# A two-helix minibinder against the relaxosome protein MobC

The surface this binder covers is a long, mostly helical stretch of MobC, a plasmid mobilization relaxosome protein from Chryseobacterium. Aromatic rings and aliphatic side chains run along it, interspersed with charged residues, and a short loop lies at one end. The binder is a 78-residue pair of helices.

Target sequence: MEQTARIDIRLSQEEKEHLTKKCSELGCTYTEFFISKIKDEIDYSTKKTIFDFIRKDDYFYSKIDNNINQIAKIVNAEKQITNNLLHQHNQLLSELYYLSKTKSDIILKIFNLLKK

Starting binder: MSDDDEDEEEFREDLRELKEEIKREKRAIKKLVKLSYKIAKIVGDNDEFVKEMIEIAEELVKVAEKYDEVIEEIEELL

This is the structural model for those sequences.
């Protein structure tokens, strides 16, 4: 993300030394440290909003699982695959890939921000 | 103060629920990957549509590994 804004903060020497030590221990910049603390300060409402967003998809995954089971029954019983079934399966495969990849990427990014 | 403690416990419970969601979704991914290999065995791997299917299934295996990372991160936050 581009950083196009600037703030200036006046600190005592002791405060600056503490901040420098903390950022060094965390392996982060001053900017990253301040942003992480701002997020912590408004934390519960933000965490709840994030989790509600993440959990929105549970209904959709349940529907996908039902479709998987339906296809599996046909495949196991008939041992032959129609073109329509193959297309249905590949559409489901692509949908699950997109949703699961997006979800894991978003969750890991969010958790990485929370740990800082 | 007690509001902050209740919020923290509610967040931990949300984490536990997310963990169970992720586990269920990982099982769905594994089912679909396994089914893709069954279909490929029946149809034959020289079909272009089957080749594309297996490419996507193999990418889904990588996503299932990412889901393991998500589970580990949740456990660290708990």
């Amino acid at each position: 993300m581009e950083q196009t804004a600037r703030i200036d903060i006046r600190l005592s020497q002791e405060e600056k030394e503490h901040l420098t030590k903390k950022c060094s221990e965390l392996g982060c910049t001053y900017t990253e440290f301040f942003i992480s603390k701002i997020k912590d300060e408004i934390d519960y409402s933000t965490k709840k909003t994030i989790f509600d967003f993440i959990r929105k998809d549970d209904y959709f995954y349940s529907k996908i699982d039902n479709n998987i089971n339906q296809i599996a029954k046909i495949v196991n019983a008939e041992k032959q695959i129609t073109n329509n079934l193959l297309h249905q399966h590949n559409q489901l495969l692509s949908e699950l890939y997109y949703l699961s990849k997006t979800k894991s990427d978003i969750i890991l990014k969010i958790f990485n921000l929370l740990k800082k | 103060m007690s509001d902050d403690d209740e919020d923290e416990e509610e967040f931990r419970e949300d984490l536990r629920e997310l963990k169970e969601e992720i586990k269920r979704e990982k099982r769905a991914i594994k089912k679909l990957v396994k089914l893709s290999y069954k279909i490929a065995k029946i149809v034959g791997d020289n079909d272009e549509f089957v080749k594309e299917m297996i490419e996507i299934a193999e990418e889904l295996v990588k996503v299932a590994e990412k889901y393991d990372e998500v589970i580990e991160e949740i456990e660290e936050l708990l």

Every structure and every verdict on binding here comes from computation, not experiment. Each variant is built on the current lead, initially the starting binder, and compared with it. Mutated residues are the binder's, and the partners they contact are the target's.

1. Arg24Tyr, Ile29Leu and Leu60Tyr together rank far worse. In the first helix, Tyr24 trades a salt bridge with Asp58 for contacts with Tyr61 and Asp65, while Leu29 still meets Leu96. In the second, Tyr60 loses the leucine's hold on Leu93, Leu96 and Tyr97. That lost hydrophobic packing is a plausible cause, though it is not tested alone.

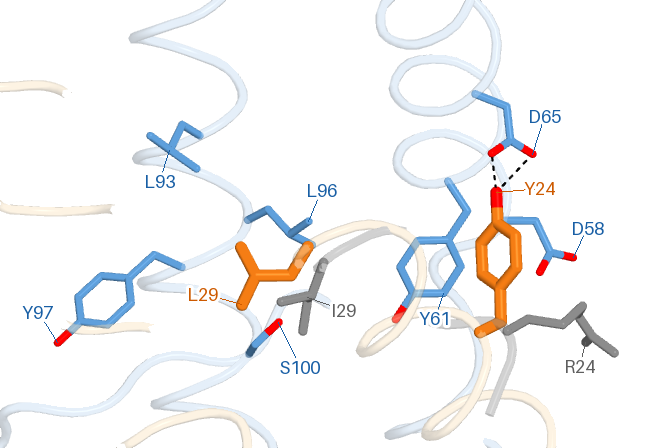
Arg24Tyr and Ile29Leu near target Asp58, Tyr61, Asp65 and Leu96, with old side chains gray, new ones orange and target residues blue. These views use one predicted model apiece and draw its polar contacts as dashes; the discussion ignores those that don't recur across predictions.

2. Phe11Leu, Glu17Asp and Val63Ile are predicted to weaken binding sharply. Leu11 and Ile63 keep their predecessors' partners, but the shorter Asp17 hardly reaches Arg55 and loses the salt bridge. Binder Leu15 also slips off Phe111. The blame cannot be assigned to one mutation.

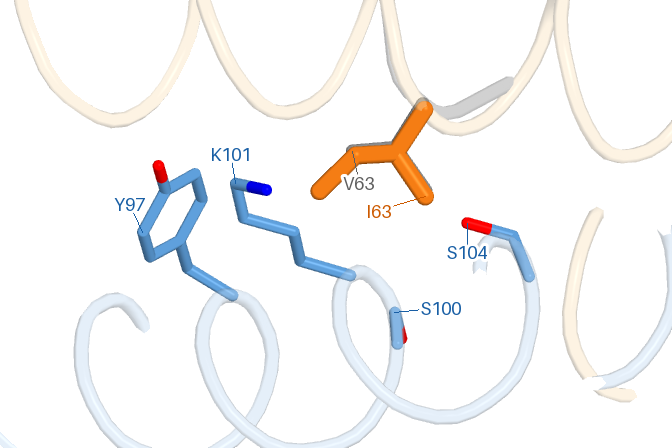
Val63Ile beside target Tyr97, Ser100 and Lys101.

3. With Ile42Leu, Leu60Phe and Lys66Phe, the complex is predicted to be much less stable. Leu42 keeps Lys79 in the target's loop but releases Gln80 and Ile81, and Phe66 gives up a salt bridge to Asp105. Phe60 retains its partners, yet binder Ile29 and Leu32 each lose a leucine contact, so the ring may crowd this patch.

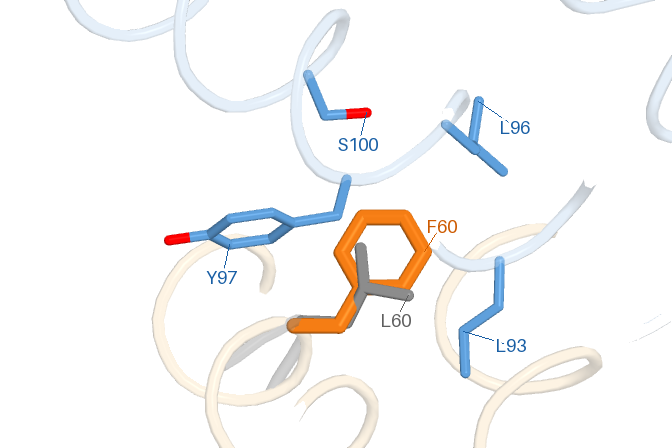
Leu60Phe against target Leu93, Leu96, Tyr97 and Ser100.

4. Glu10Leu, Arg24Tyr and Ile56His leave the ranking about the same. Leu10 rests on Tyr44 without the glutamate's hydrogen bond or its salt bridge to Lys48, and His56 keeps Leu93 but loses Tyr97. Tyr24 repeats its contacts from variant 1, suggesting that the other mutations caused that drop. The starting binder remains the current lead.

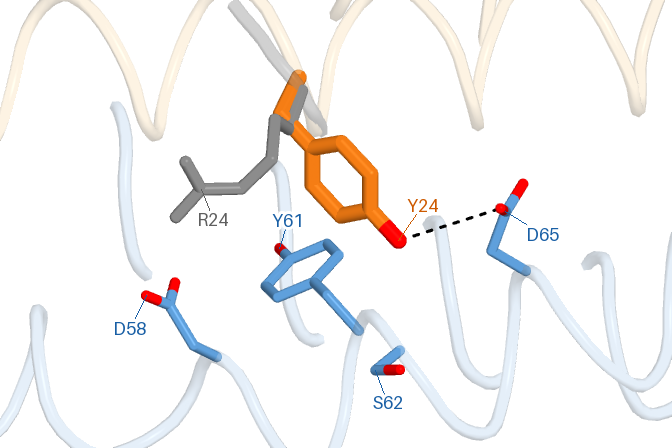
Arg24Tyr among target Asp58, Tyr61, Ser62 and Asp65.

5. Glu21Pro, Arg24Val and Glu25Val rank worse. Between them they erase salt bridges to Arg55, Asp58 and Lys103, leaving nonpolar side chains opposite a charged patch. Proline also lacks the backbone hydrogen bond donor a helix needs, so either effect could contribute.

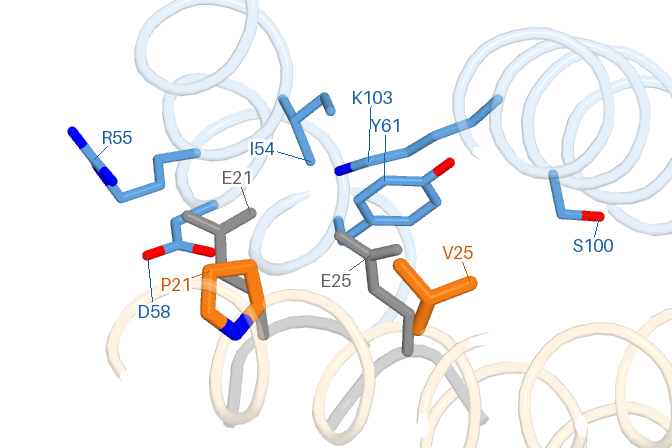
Glu21Pro and Glu25Val facing target Arg55, Asp58, Tyr61 and Lys103.

6. Leu15Trp, Ser36Asn and Phe49Val are predicted to destabilize the complex severely. Asn36 preserves the hydrogen bond to His89, and Val49 keeps Leu86, His87 and Asn90. Trp15, however, makes no lasting contact where leucine touched both Phe51 and Phe111. Tryptophan may be too bulky for that spot.

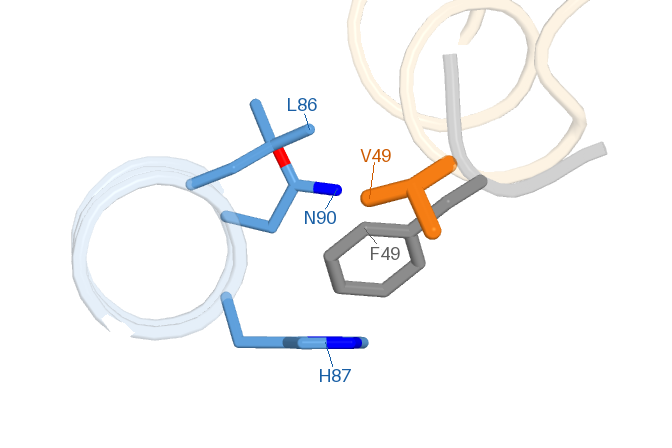
Phe49Val next to target Leu86, His87 and Asn90.

7. Glu10Leu, Tyr67Phe and Val70Ile are predicted to strengthen binding, and all three pass into the current lead. Leu10 again lies on Tyr44. Phe67 sheds a hydrogen bond to Tyr61 but stays on Ser100 and Ser104, while Ile70 brings an extra carbon to Ser104, Ile107 and Leu108. Elsewhere, binder Ile22 gains Lys103, and Lys31 hydrogen-bonds to Asn69. A snugger nonpolar fit may explain the gain, but no mutation earns individual credit.

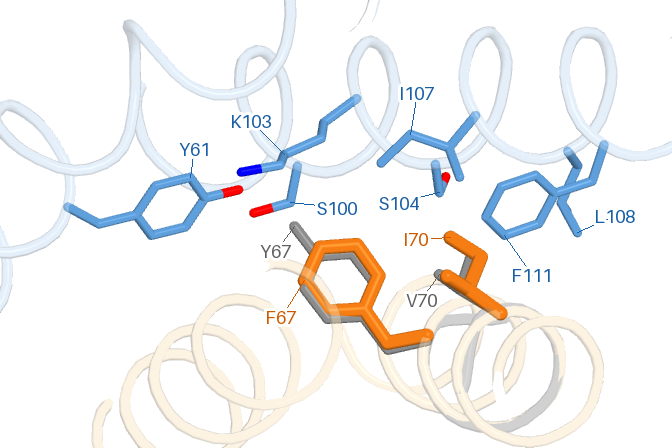
Val70Ile and Tyr67Phe near target Tyr61, Ser100, Ser104, Ile107 and Leu108.

8. The combination of Ser36Leu, Ile42Leu and Glu59Ala ranks much worse. Leu36 replaces the hydrogen bond to His89 with packing against His89 and Leu93, and Ala59 still touches Tyr97. Leu42 leaves the loop and only grazes Val75. Both variants carrying Ile42Leu have fallen steeply, hinting that isoleucine's shape matters, although other mutations accompany it each time.

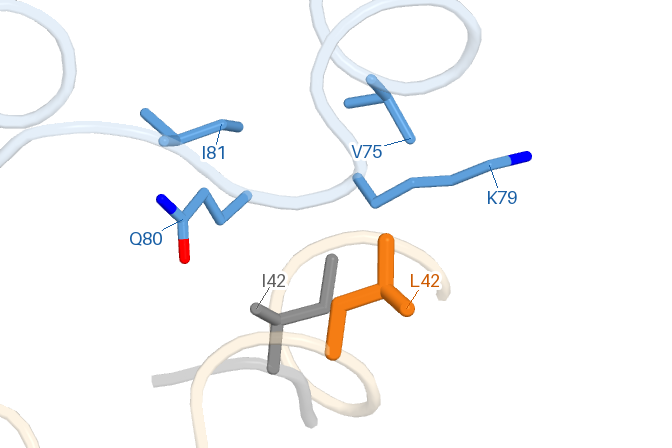
Ile42Leu by target Val75, Lys79, Gln80 and Ile81.

9. Leu77Met makes little difference to the ranking and is not kept. Near the end of the second helix, methionine lies against Phe111 as leucine did, apparently an even exchange of hydrophobic side chains.

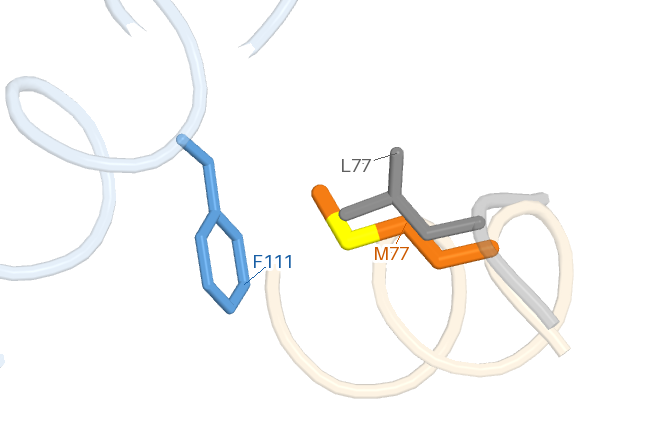
Leu77Met against target Phe111.

10. Ala28Ile is predicted to stabilize the complex and joins the current lead. In the middle of the first helix, alanine only brushed Asp65, Ile68 and Leu96, whereas isoleucine packs against Tyr61 and Asp65. Here the gain belongs to a single mutation, probably because the larger side chain fills space that a methyl group left empty.

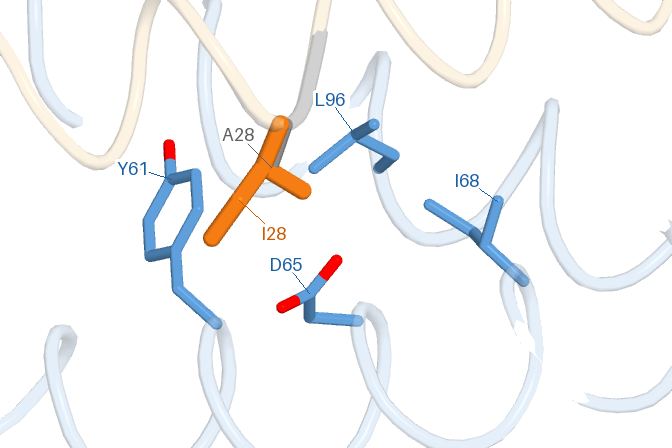
Ala28Ile among target Tyr61, Asp65, Ile68 and Leu96.

11. Ile39Met ranks about level, so the current lead stands. Methionine keeps Val75, Ile81 and His89 and extends to Leu85 and Leu86. Meanwhile binder Ile42 shifts from Lys79 and Gln80 onto Ile81, so the added reach may only redistribute the packing.

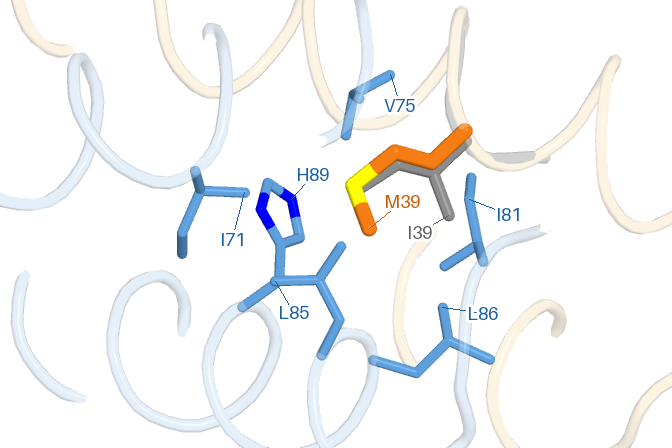
Ile39Met near target Val75, Ile81, Leu85, Leu86 and His89.

12. Ile56Arg, Glu59Gln and Glu73Met leave predicted binding essentially unchanged and are dropped. These second-helix positions still touch Leu93, Tyr97 and Phe111, respectively. Met73 cannot form the glutamate's salt bridge to Lys115, which seems dispensable in this combination.

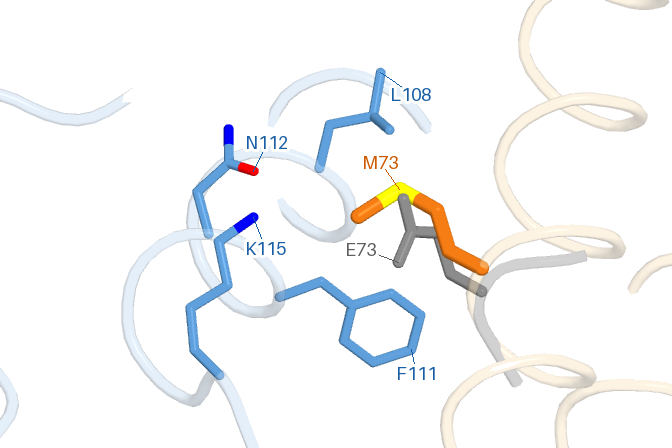
Glu73Met beside target Phe111 and Lys115.

13. Glu17Phe has no clear effect on rank and is set aside. The ring lies against Arg55 in place of a salt bridge. Aromatic rings can pair well with arginine, so one interaction may substitute for the other.

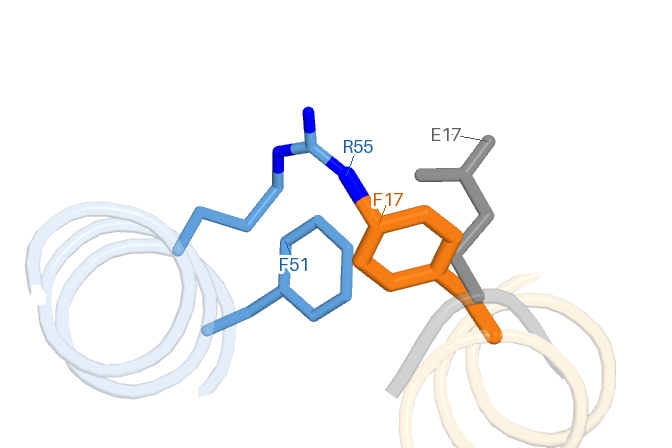
Glu17Phe near target Phe51 and Arg55.

14. Leu77Ile ranks much like the current lead, which stays. Isoleucine also meets Phe111. With three hydrophobic residues performing alike, this position appears indifferent to exact shape.

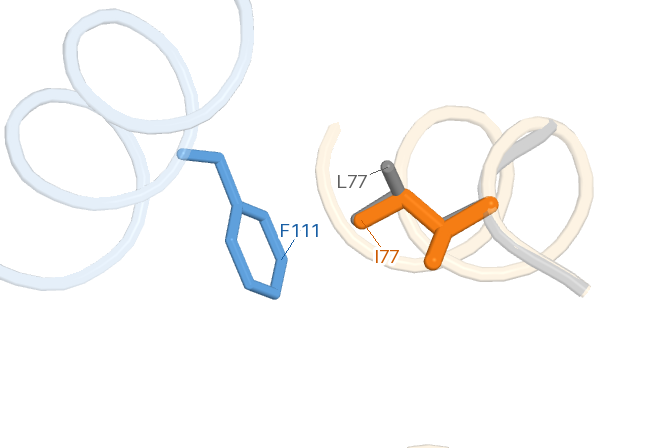
Leu77Ile against target Phe111.

15. Ala57Phe is predicted to weaken binding drastically. The second-helix alanine scarcely touched Leu93. Phenylalanine contacts both Leu93 and Ile64, but the binder now sits in a different pose. The ring probably cannot fit the original arrangement: unlike position 28, this alanine may have little room to grow.

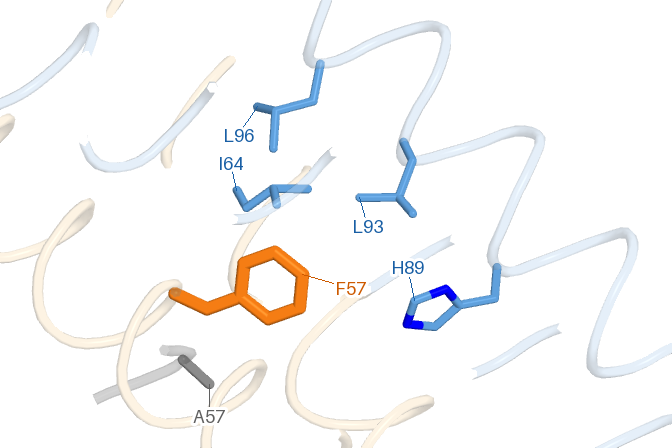
Ala57Phe near target Ile64 and Leu93, with the old binder laid onto the new pose.

16. Glu21Asp, Glu25Lys and Phe67Met rank no better or worse and are not adopted. Lys25 turns a repulsion with Asp58 into salt bridges with Asp57 and Asp58. Asp21 takes over its bridge to Lys103, but loses Arg55 and sits near both aspartates. Met67 keeps Ser100 and loses Ser104. The gains and losses may cancel.

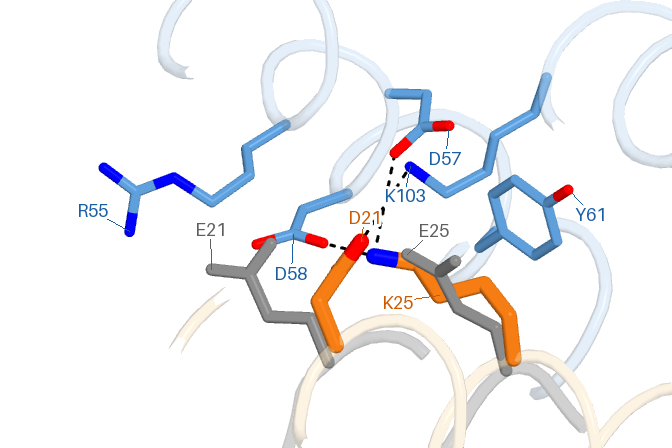
Glu25Lys and Glu21Asp facing target Arg55, Asp57, Asp58 and Lys103.

17. Ile70Thr barely alters predicted stability, and isoleucine stays. The smaller, polar threonine holds Ile107 but loses Ser104 and Leu108, while binder Glu76 gains a salt bridge to Lys115. This tolerance cautions against crediting variant 7 to extra bulk at position 70.

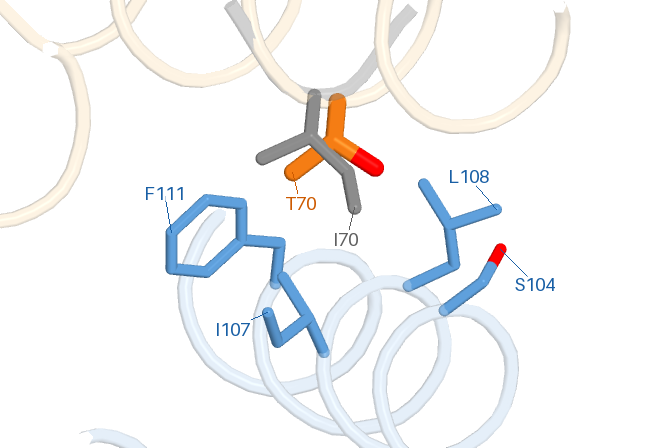
Ile70Thr by target Ser104, Ile107 and Leu108.

18. Glu17Lys, Leu32Arg and Leu35Arg rank worse. Lys17 loses contact with the like-charged Arg55. Arg32 gains a salt bridge to Asp65 but abandons His89, Leu92 and Leu93, and Arg35 keeps only Ala72, losing Ile71, Val75 and His89. Charged side chains likely suit this largely hydrophobic stretch poorly.

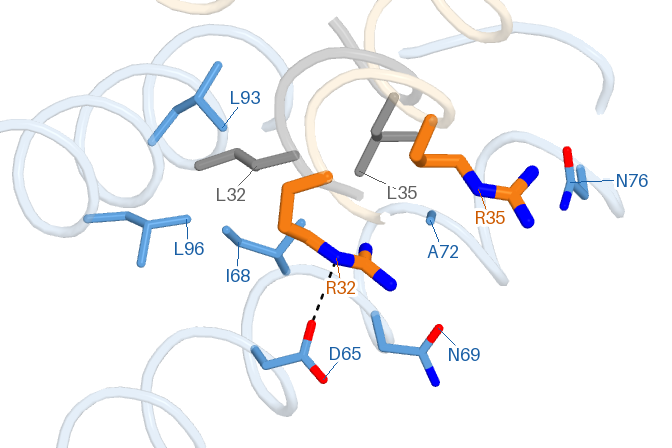
Leu32Arg and Leu35Arg near target Asp65, Ile68, Ala72, Leu93 and Leu96.

19. Lys38Ala leaves the ranking about where it was and is not kept. Alanine loses both the packing on Val75 and the hydrogen bond to Asn76, so these first-helix contacts seem to contribute little.

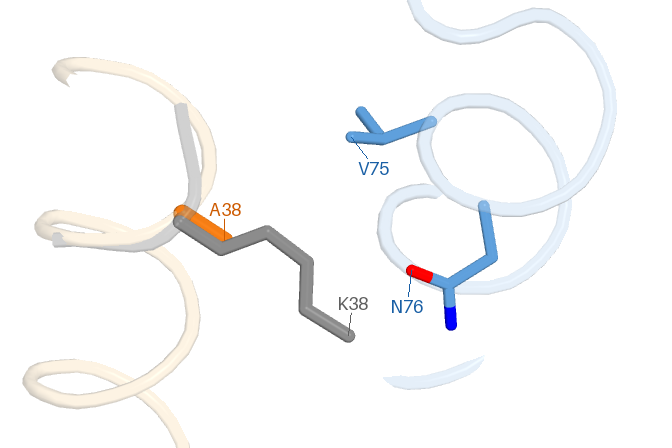
Lys38Ala next to target Val75 and Asn76.

The best design overall is variant 10, which carries Glu10Leu, Ala28Ile, Tyr67Phe and Val70Ile. It ranks better than the starting binder, and its interface is predicted with confidence.

Final binder: MSDDDEDEELFREDLRELKEEIKREKRIIKKLVKLSYKIAKIVGDNDEFVKEMIEIAEELVKVAEKFDEIIEEIEELL

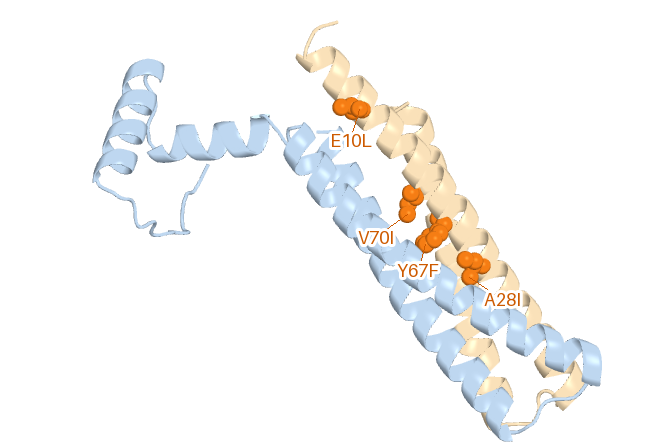
The final complex, with the target pale blue, the binder pale orange and side chains that differ from the start as orange spheres.

The predictions favor a binder with closely fitted, medium-sized hydrophobic side chains along this surface. The clearest preference is for isoleucine over alanine at binder position 28, against target Tyr61 and Asp65. Leu10, Phe67 and Ile70 are favored as a set. Combined mutations suggest keeping binder Leu32, Leu35 and Leu60 on the patch running from target Ile68 to Tyr97, Leu15 on Phe51 and Phe111, and Ile42 at the loop.

Binder positions 17, 38, 39 and 77 each accept substitutions, and the charges at 21 and 25 can be rearranged. The models disfavor a ring at position 57 and, less certainly, bulky aromatics at 15 and 60, arginines at 32 and 35, and stripping the charges from 21, 24 and 25 while putting proline in the helix.